Biochemist: The target is a nuclear transport factor 2 family protein from Pseudomonadota.

Target sequence: MMSADISTSYLRSFSSGDPIVVANHVTDDFENNQMGVFGESIKGKTAYIQRLKPFLAKFKDLRYSTSNIIAEAEKVALAYDMTCSVDEHPIRMQGVMMITISDGLIRERSDYWDGLSFLMQTGMF

Starting minibinder: MNILEVLLGDDDKAFEEFLAKARKRVEERAKKMGASDGMEEFVKREVDAFLKRMEEYRRLYKERKQ

Predicted starting complex, target first:
């Protein structure tokens, strides 16, 4: 299994809307690093599940689409589109992720997405 | 200064410093993960593309407010 396939399988799992289904793709010591304007970084699968619950409840019909990807051994970098509905507002966001794979699971994710585009689409300002 | 003031306010220098820090943060993270030169270039290019989109959104927002 190539690291790119592991990464895209992980992103596709968000459409399940189920925090456990998503978290089954990450290691116990998973680190999620939110490097952009919004979002909170977390460490650990348990903490990740607790963050995924309100996130998946709020971001309805979530679907990732990978537009560009590069993989080198256990390292993956990808560009993505994400679509969802937040409080009935259709949202489309773009971002970049860096991912490290360990033992067939995602060990670390660093995520950079367009927070201003999000604000403009939701009217939260 | 809160982030909304940086992104949407009238201080263009603060916004440019935010963009510079964002690019530096990406560069530092790529190095920390041990990315090859090719992967680093890929990440920098893709981040630059969405930062330019952020600049355009900010410009349109400020024009609407004026």
């Amino acid at each position: 299994m190539m690291s790119a396939d592991i990464s895209t399988s992980y992103l596709r799992s968000f459409s399940s809307g189920d925090p456990i289904v998503v978290a089954n793709h990450v290691t116990d010591d998973f680190e999620n690093n939110q490097m952009g304007v919004f979002g909170e970084s977390i460490k650990g699968k348990t903490a990740y599940i607790q963050r995924l619950k309100p996130f998946l409840a709020k971001f309805k019909d979530l679907r990732y689409s990978t537009s560009n990807i590069i993989a080198e051994a256990e390292k993956v970098a990808l560009a993505y589109d994400m679509t969802c509905s937040v409080d009935e507002h259709p949202i489309r966001m773009q971002g970049v992720m860096m991912i490290t794979i360990s033992d067939g699971l995602i060990r670390e994710r660093s995520d950079y997405w367009d927070g201003l585009s999000f604000l403009m689409q939701t009217g939260m300002f | 200064m809160n982030i909304l003031e940086v992104l949407l306010g009238d201080d263009d220098k603060a916004f440019e410093e935010f963009l510079a820090k964002a690019r530096k943060r990406v560069e530092e993270r790529a190095k920390k993960m041990g990315a090859s030169d090719g992967m680093e270039e890929f990440v920098k290019r893709e981040v630059d593309a969405f930062l330019k989109r952020m600049e355009e959104y900010r410009r349109l927002y400020k024009e609407r407010k004026q």

Structural biologist: The structures and binding effects here are all model predictions, and experiments might show something different.

Biochemist: The first round edits the binder with L7Y/M33G/A35G. What do the original residues touch?

Structural biologist: L7, in helix 1, rests on target V37. M33, in helix 2, lies against target K75 and M98, and loop residue A35 grazes K75. The variant comes out far behind in the prediction, with no reliable placement on the target. The glycines may loosen the end of helix 2, or tyrosine may fit poorly, but their effects can't be separated.

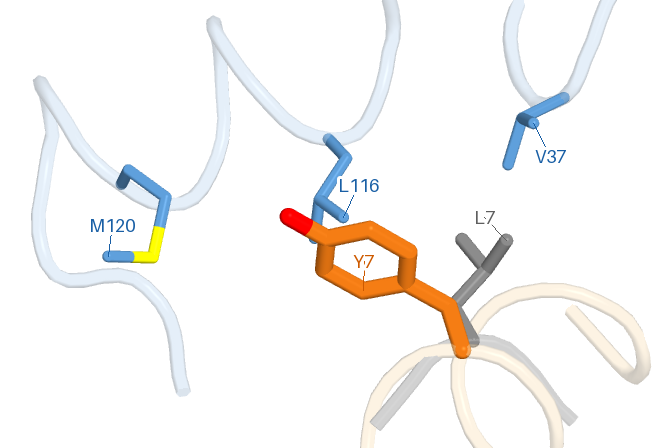
L7Y near target V37, L116 and M120, with the variant laid onto the earlier pose (old side chain gray, new orange, target residues blue). Dashes in these pictures mark polar contacts in a single prediction; a bond that most other predictions lack is treated as absent in the text.

Biochemist: The starting design stays as the reference, the best so far. What about M54Q in helix 3, where methionine meets target D114 and L116?

Structural biologist: Predicted binding is essentially unchanged, so the edit isn't kept. Glutamine still reaches D114 but leaves L116, suggesting that this particular hydrophobic contact is dispensable.

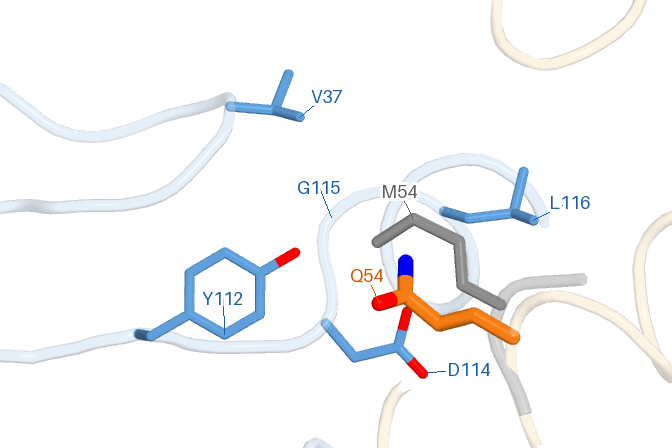
M54Q with target V37, Y112, D114, G115 and L116.

Biochemist: And M39H/M54N/Y57H, all in helix 3?

Structural biologist: M39 nestles among target I70, A71, E72 and K75 through A77. M54 touches target D114 and L116, and Y57 covers L116 and S117. The prediction is a large loss, and no convincing complex forms. Making several anchoring side chains smaller or more polar may remove too much greasy surface at once.

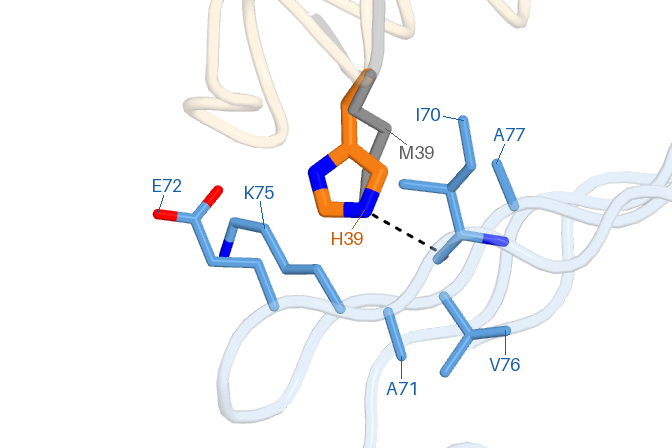
M39H with target I70, A71, E72, K75, V76 and A77.

Biochemist: How does M33A/F50Y/R53S fare?

Structural biologist: M33 sits on target K75 and M98. In helix 3, F50 lies across target V96 and Y112 through D114, while R53 hydrogen-bonds to Q94. These edits are predicted to diminish binding. A33 makes a backbone hydrogen bond to K75, Y50 shifts to Q94 and G95, bonding to the latter's backbone, and S53 has no lasting partner. The new polar contacts may not repay the lost packing.

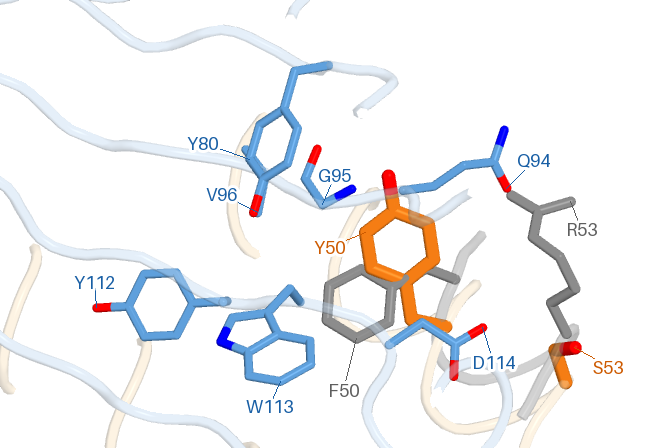
F50Y/R53S with target Q94, G95, V96, Y112, W113 and D114.

Biochemist: S36L changes the loop between helices 2 and 3, where serine hydrogen-bonds to target E72. What happens?

Structural biologist: A large predicted loss, with no dependable pose. Leucine has no hydroxyl to offer the carboxylate, and its bulk may crowd the turn. Since the edit stands alone, this position appears particularly sensitive.

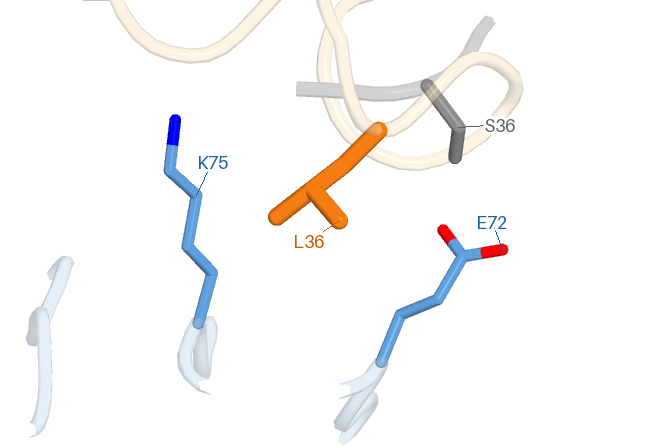
S36L with target E72 and K75.

Biochemist: What about Y61Q, near the end of helix 3? The tyrosine leans on target M120 and F125.

Structural biologist: It comes out ahead in the prediction and becomes the reference. Q61 has no persistent target contact. Elsewhere, binder A30, F42 and V43 pick up target M98, A79 and V96, respectively, while some helix 1 contacts fade. The binder may settle differently, but the contacts don't clearly explain the gain.

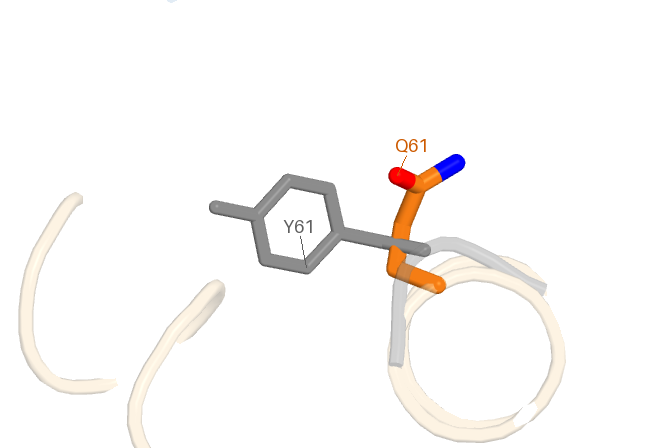
Y61Q with the old binder laid onto the new pose, and no target residue near enough to draw.

Biochemist: With Q61 in place, what does R29V/R53E/Y57E do?

Structural biologist: In this reference, R29 of helix 2 touches target N33 and M35 and forms a salt bridge with E108. R53 pairs with target D114 and touches L116, and Y57 covers L116, M120 and F125. Predicted binding drops sharply. V29 meets M35 and M98, E53 only brushes Q94, and E57 retains just L116. Placing glutamates near acidic D114 and a hydrophobic patch is a plausible cause, though no edit is isolated.

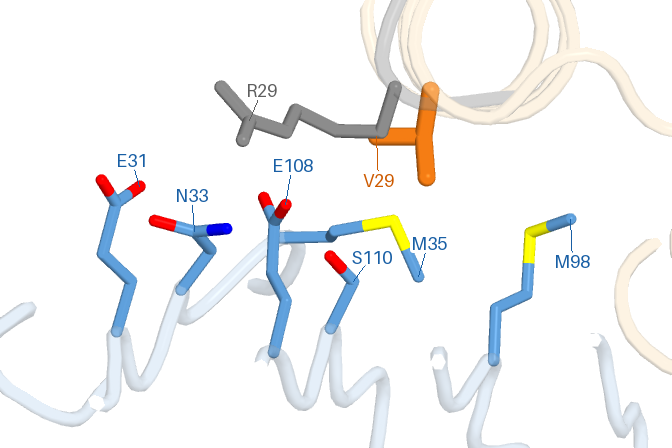
R29V with target E31, N33, M35, M98, E108 and S110.

Biochemist: And M33F/S36A? Methionine lies against target K75 and M98, and serine bonds to E72.

Structural biologist: The pair falls far behind in the prediction, without a credible docked structure. Alanine, like leucine, removes the hydroxyl at 36, which strengthens the case for that hydrogen bond. A rigid ring at 33 could also be at fault.

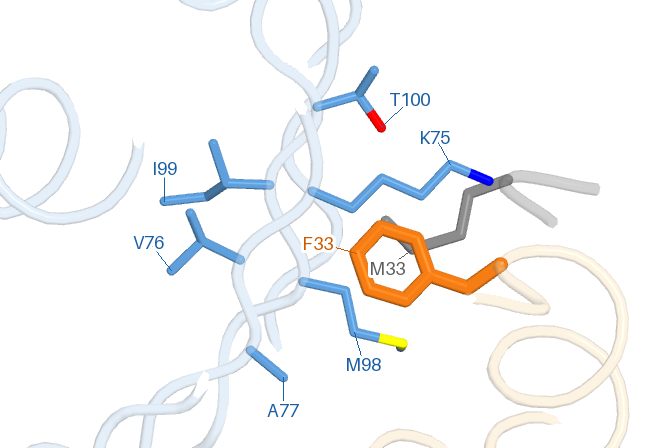
M33F with target K75, V76, A77, M98, I99 and T100.

Biochemist: E46L is in the middle of helix 3, where glutamate currently touches target V96. Does it matter?

Structural biologist: The prediction hardly moves, and the reference stays. Leucine touches V96 too. The glutamate's carbon stem may already supply what that contact needs.

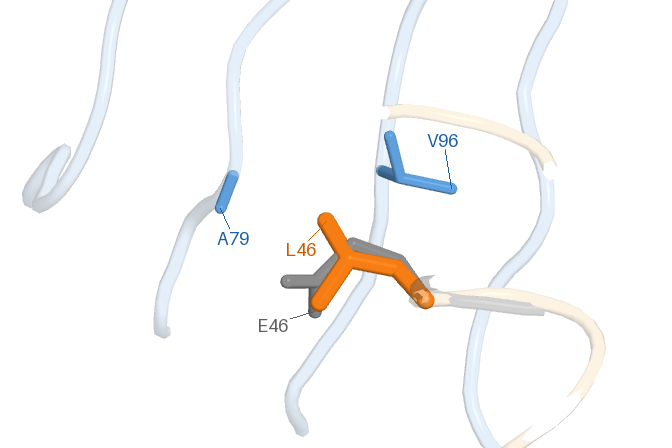
E46L with target A79 and V96.

Biochemist: What about R25E/R53S?

Structural biologist: R25, in helix 2, lies along target M35 and hydrogen-bonds to its backbone, while R53 meets D114 and L116. The pair draws level in the prediction and isn't adopted. E25 keeps M35 and bonds to the backbone of target G36, whereas S53 just skims L116. Neither arginine seems essential, so losing the D114 salt bridge probably doesn't by itself explain round seven.

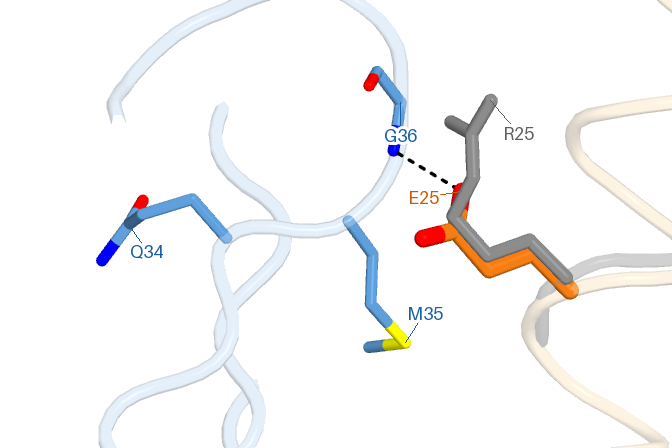
R25E with target Q34, M35 and G36.

Biochemist: And R29L, replacing the arginine that touches target N33 and M35 and pairs with E108?

Structural biologist: There is no appreciable predicted change, so it isn't kept. Leucine holds N33 and M35 and adds target S110. Binder K32 now forms salt bridges with target E31 and E108, possibly covering for the missing charge.

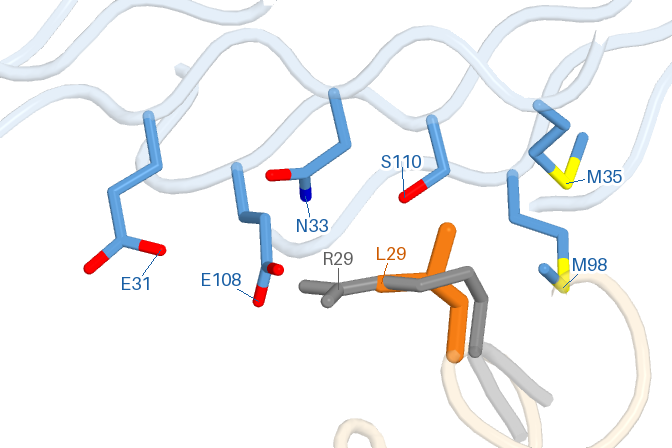
R29L with target E31, N33, M35, M98, E108 and S110.

Biochemist: A30L enlarges a helix 2 residue that touches target M98. What is the result?

Structural biologist: A tie in the prediction, leaving the reference as it is. Leucine meets the same M98, while binder V43 loses target V96. There seems to be room for the bulk, but little reward.

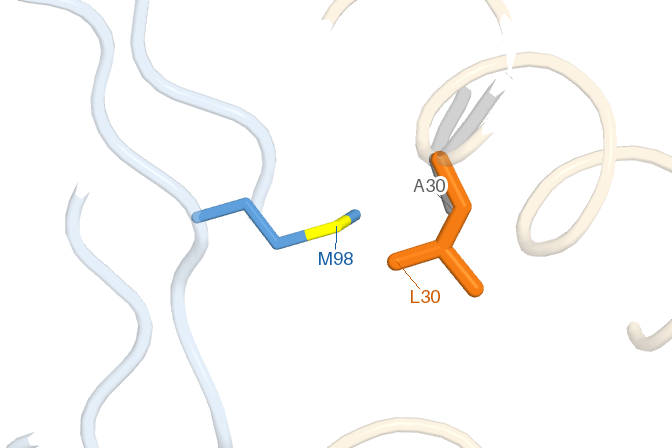
A30L beside target M98.

Biochemist: How about R29Q/F50L?

Structural biologist: R29 still contacts target N33, M35 and E108, and F50 now lies over Q94, G95, Y112 and D114. Together the edits are predicted to boost binding, and both enter the reference. Q29 sits against M35, M98 and S110 and hydrogen-bonds to S110. L50 keeps Q94, G95 and Y112, and binder A22 and V26 also reach Y112. Smaller side chains may let the helices settle around that ring, but neither edit can take sole credit.

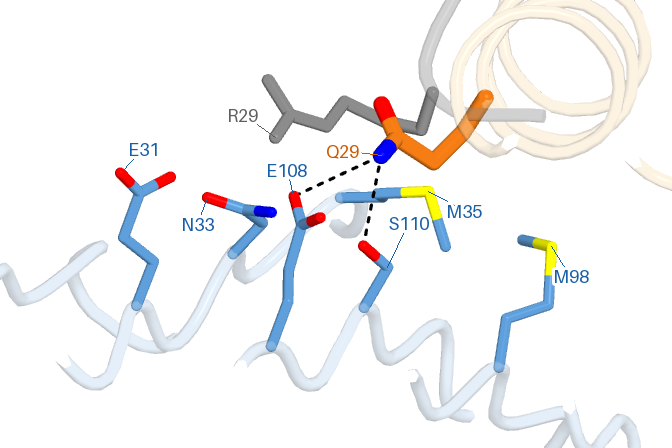
R29Q with target E31, N33, M35, M98, E108 and S110.

Biochemist: Building on that, what does A22S/Y57T/Q61Y do?

Structural biologist: A22, in helix 2, touches target Y112. Y57 spans target L116, S117 and M120, and Q61 now reaches M120. This is a predicted gain, and all three edits carry forward. S22 adds a hydrogen bond to Y112, T57 keeps L116, and the restored Y61 covers M120 and F125. Removing that tyrosine helped earlier, so its value may depend on having a smaller neighbor at 57. The gain could equally come from the serine.

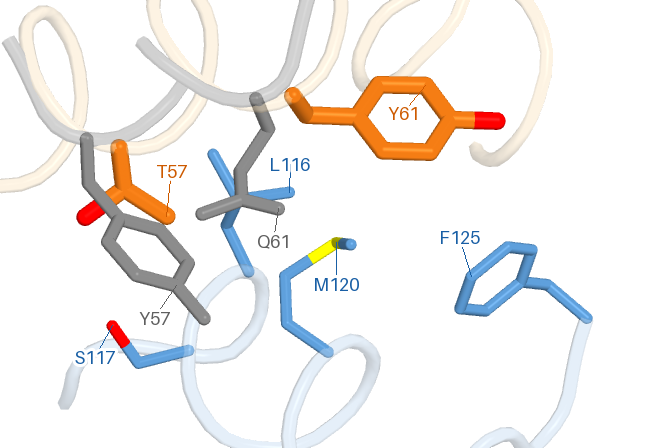
Y57T/Q61Y with target L116, S117, M120 and F125.

Biochemist: And E46V/L51N in helix 3? Here E46 hydrogen-bonds to target N68 and touches A79, and L51 rests on Y112.

Structural biologist: Predicted binding stays about where it was, and the edits are left out. V46 meets A79 and V96. N51 hydrogen-bonds to Y112, but binder S22 loses its own bond to that tyrosine. It looks like an even exchange.

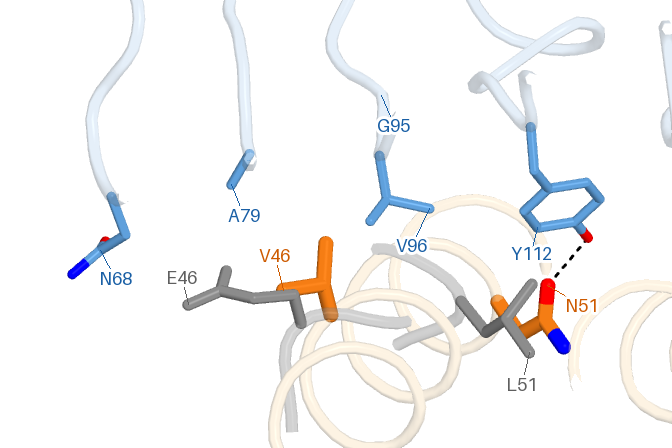
E46V/L51N with target N68, A79, G95, V96 and Y112.

Biochemist: What comes of G38D/M39Y/Y61N?

Structural biologist: G38, at the start of helix 3, grazes target I70. M39 occupies its niche between target I70 and A77, and Y61 covers M120 and F125. The variant is on a par in the prediction, so the reference holds. D38 sits near the like-charged E72, and N61 keeps only M120. Y39 contacts E72, K75 through A77 and M98, and hydrogen-bonds to the V76 backbone. The niche apparently accepts a large ring, though gains and losses may be canceling.

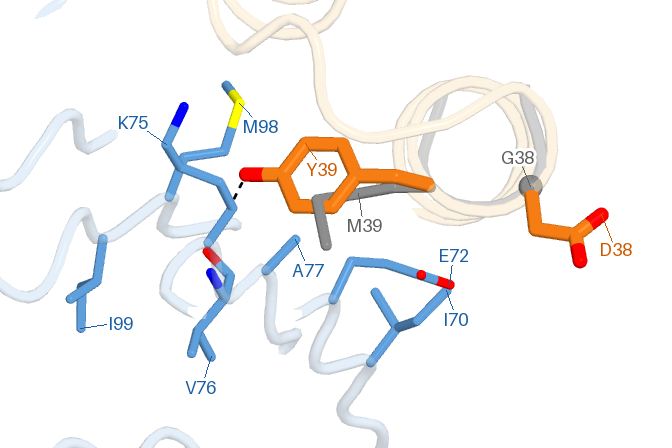
G38D/M39Y with target I70, E72, K75, V76, A77 and M98.

Biochemist: And M39S/E46L/M54V?

Structural biologist: M39 fills that same niche, E46 meets target N68 and A79, and M54 touches D114. The variant comes out behind in the prediction. S39 offers only a hydrogen bond to E72. L46 reaches target N68, L78, A79 and V96, and V54 touches D114 and L116. Since E46L and a different edit at 54 were each neutral earlier, the emptied niche is the likeliest cause.

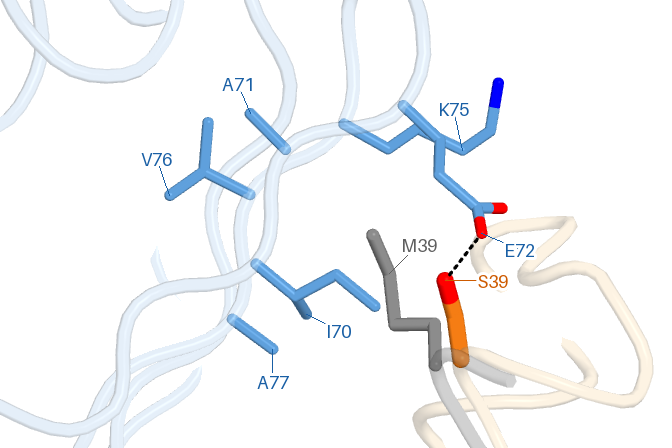
M39S with target I70, A71, E72, K75, V76 and A77.

Biochemist: What about V26L/L51V/Y61H?

Structural biologist: V26, in helix 2, contacts target M35 and Y112. L51 also rests on Y112, and Y61 on M120 and F125. The set is predicted to diminish binding and is not kept. L26 adds target M98, but V51 nearly loses Y112, H61 loses F125, and binder Q29 no longer nestles against S110. A disturbed fit around Y112 may be responsible, though the edits can't be untangled.

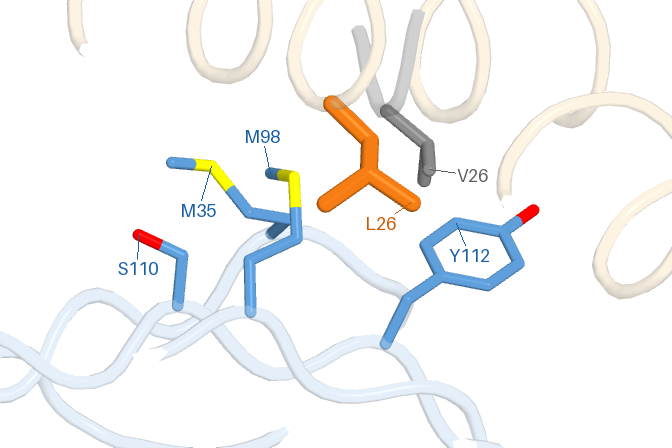
V26L with target M35, M98, S110 and Y112.

Biochemist: Which design is best overall?

Structural biologist: The reference from round fourteen, which differs from the start by A22S/R29Q/F50L/Y57T. It comes out far ahead of the starting design in the prediction, with a confidently modelled interface.

Final minibinder: MNILEVLLGDDDKAFEEFLAKSRKRVEEQAKKMGASDGMEEFVKREVDALLKRMEETRRLYKERKQ

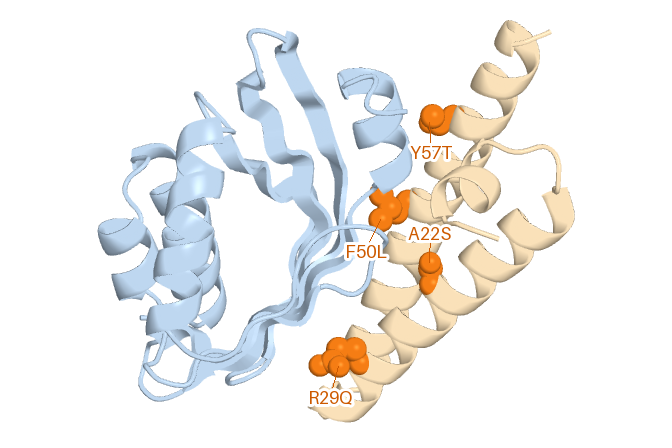
The final complex, with the target pale blue, the binder pale orange and side chains that differ from the start as orange spheres.

Biochemist: So what does this target want from a binder?

Structural biologist: The predictions favor hydrophobic cover on its strands, with a few well-placed polar groups. Binder position 39 suits a large side chain, methionine or perhaps tyrosine, beside F42 on the target surface around I70 and A77. Serine at 36 supplies the hydrogen bond to target E72, and methionine at 33 lies over K75 and M98. Around target Y112, the favored binder set is S22, V26, L50 and L51, with Q29 bonding to target S110 nearby.

At the edge, binder T57 and Y61 cover target L116, M120 and F125, although 61 depends on context. The nonpolar residues of helix 1 rest on target V37, L116, L119 and F125, but are little explored. Binder positions 25, 30, 46 and 54 show some latitude, and the arginine salt bridges look optional.

The predictions argue most directly against replacing S36. With less certainty, because those edits come in groups, they also disfavor shrinking 39, swapping M33 for a tiny or aromatic residue, and putting acids at both 53 and 57.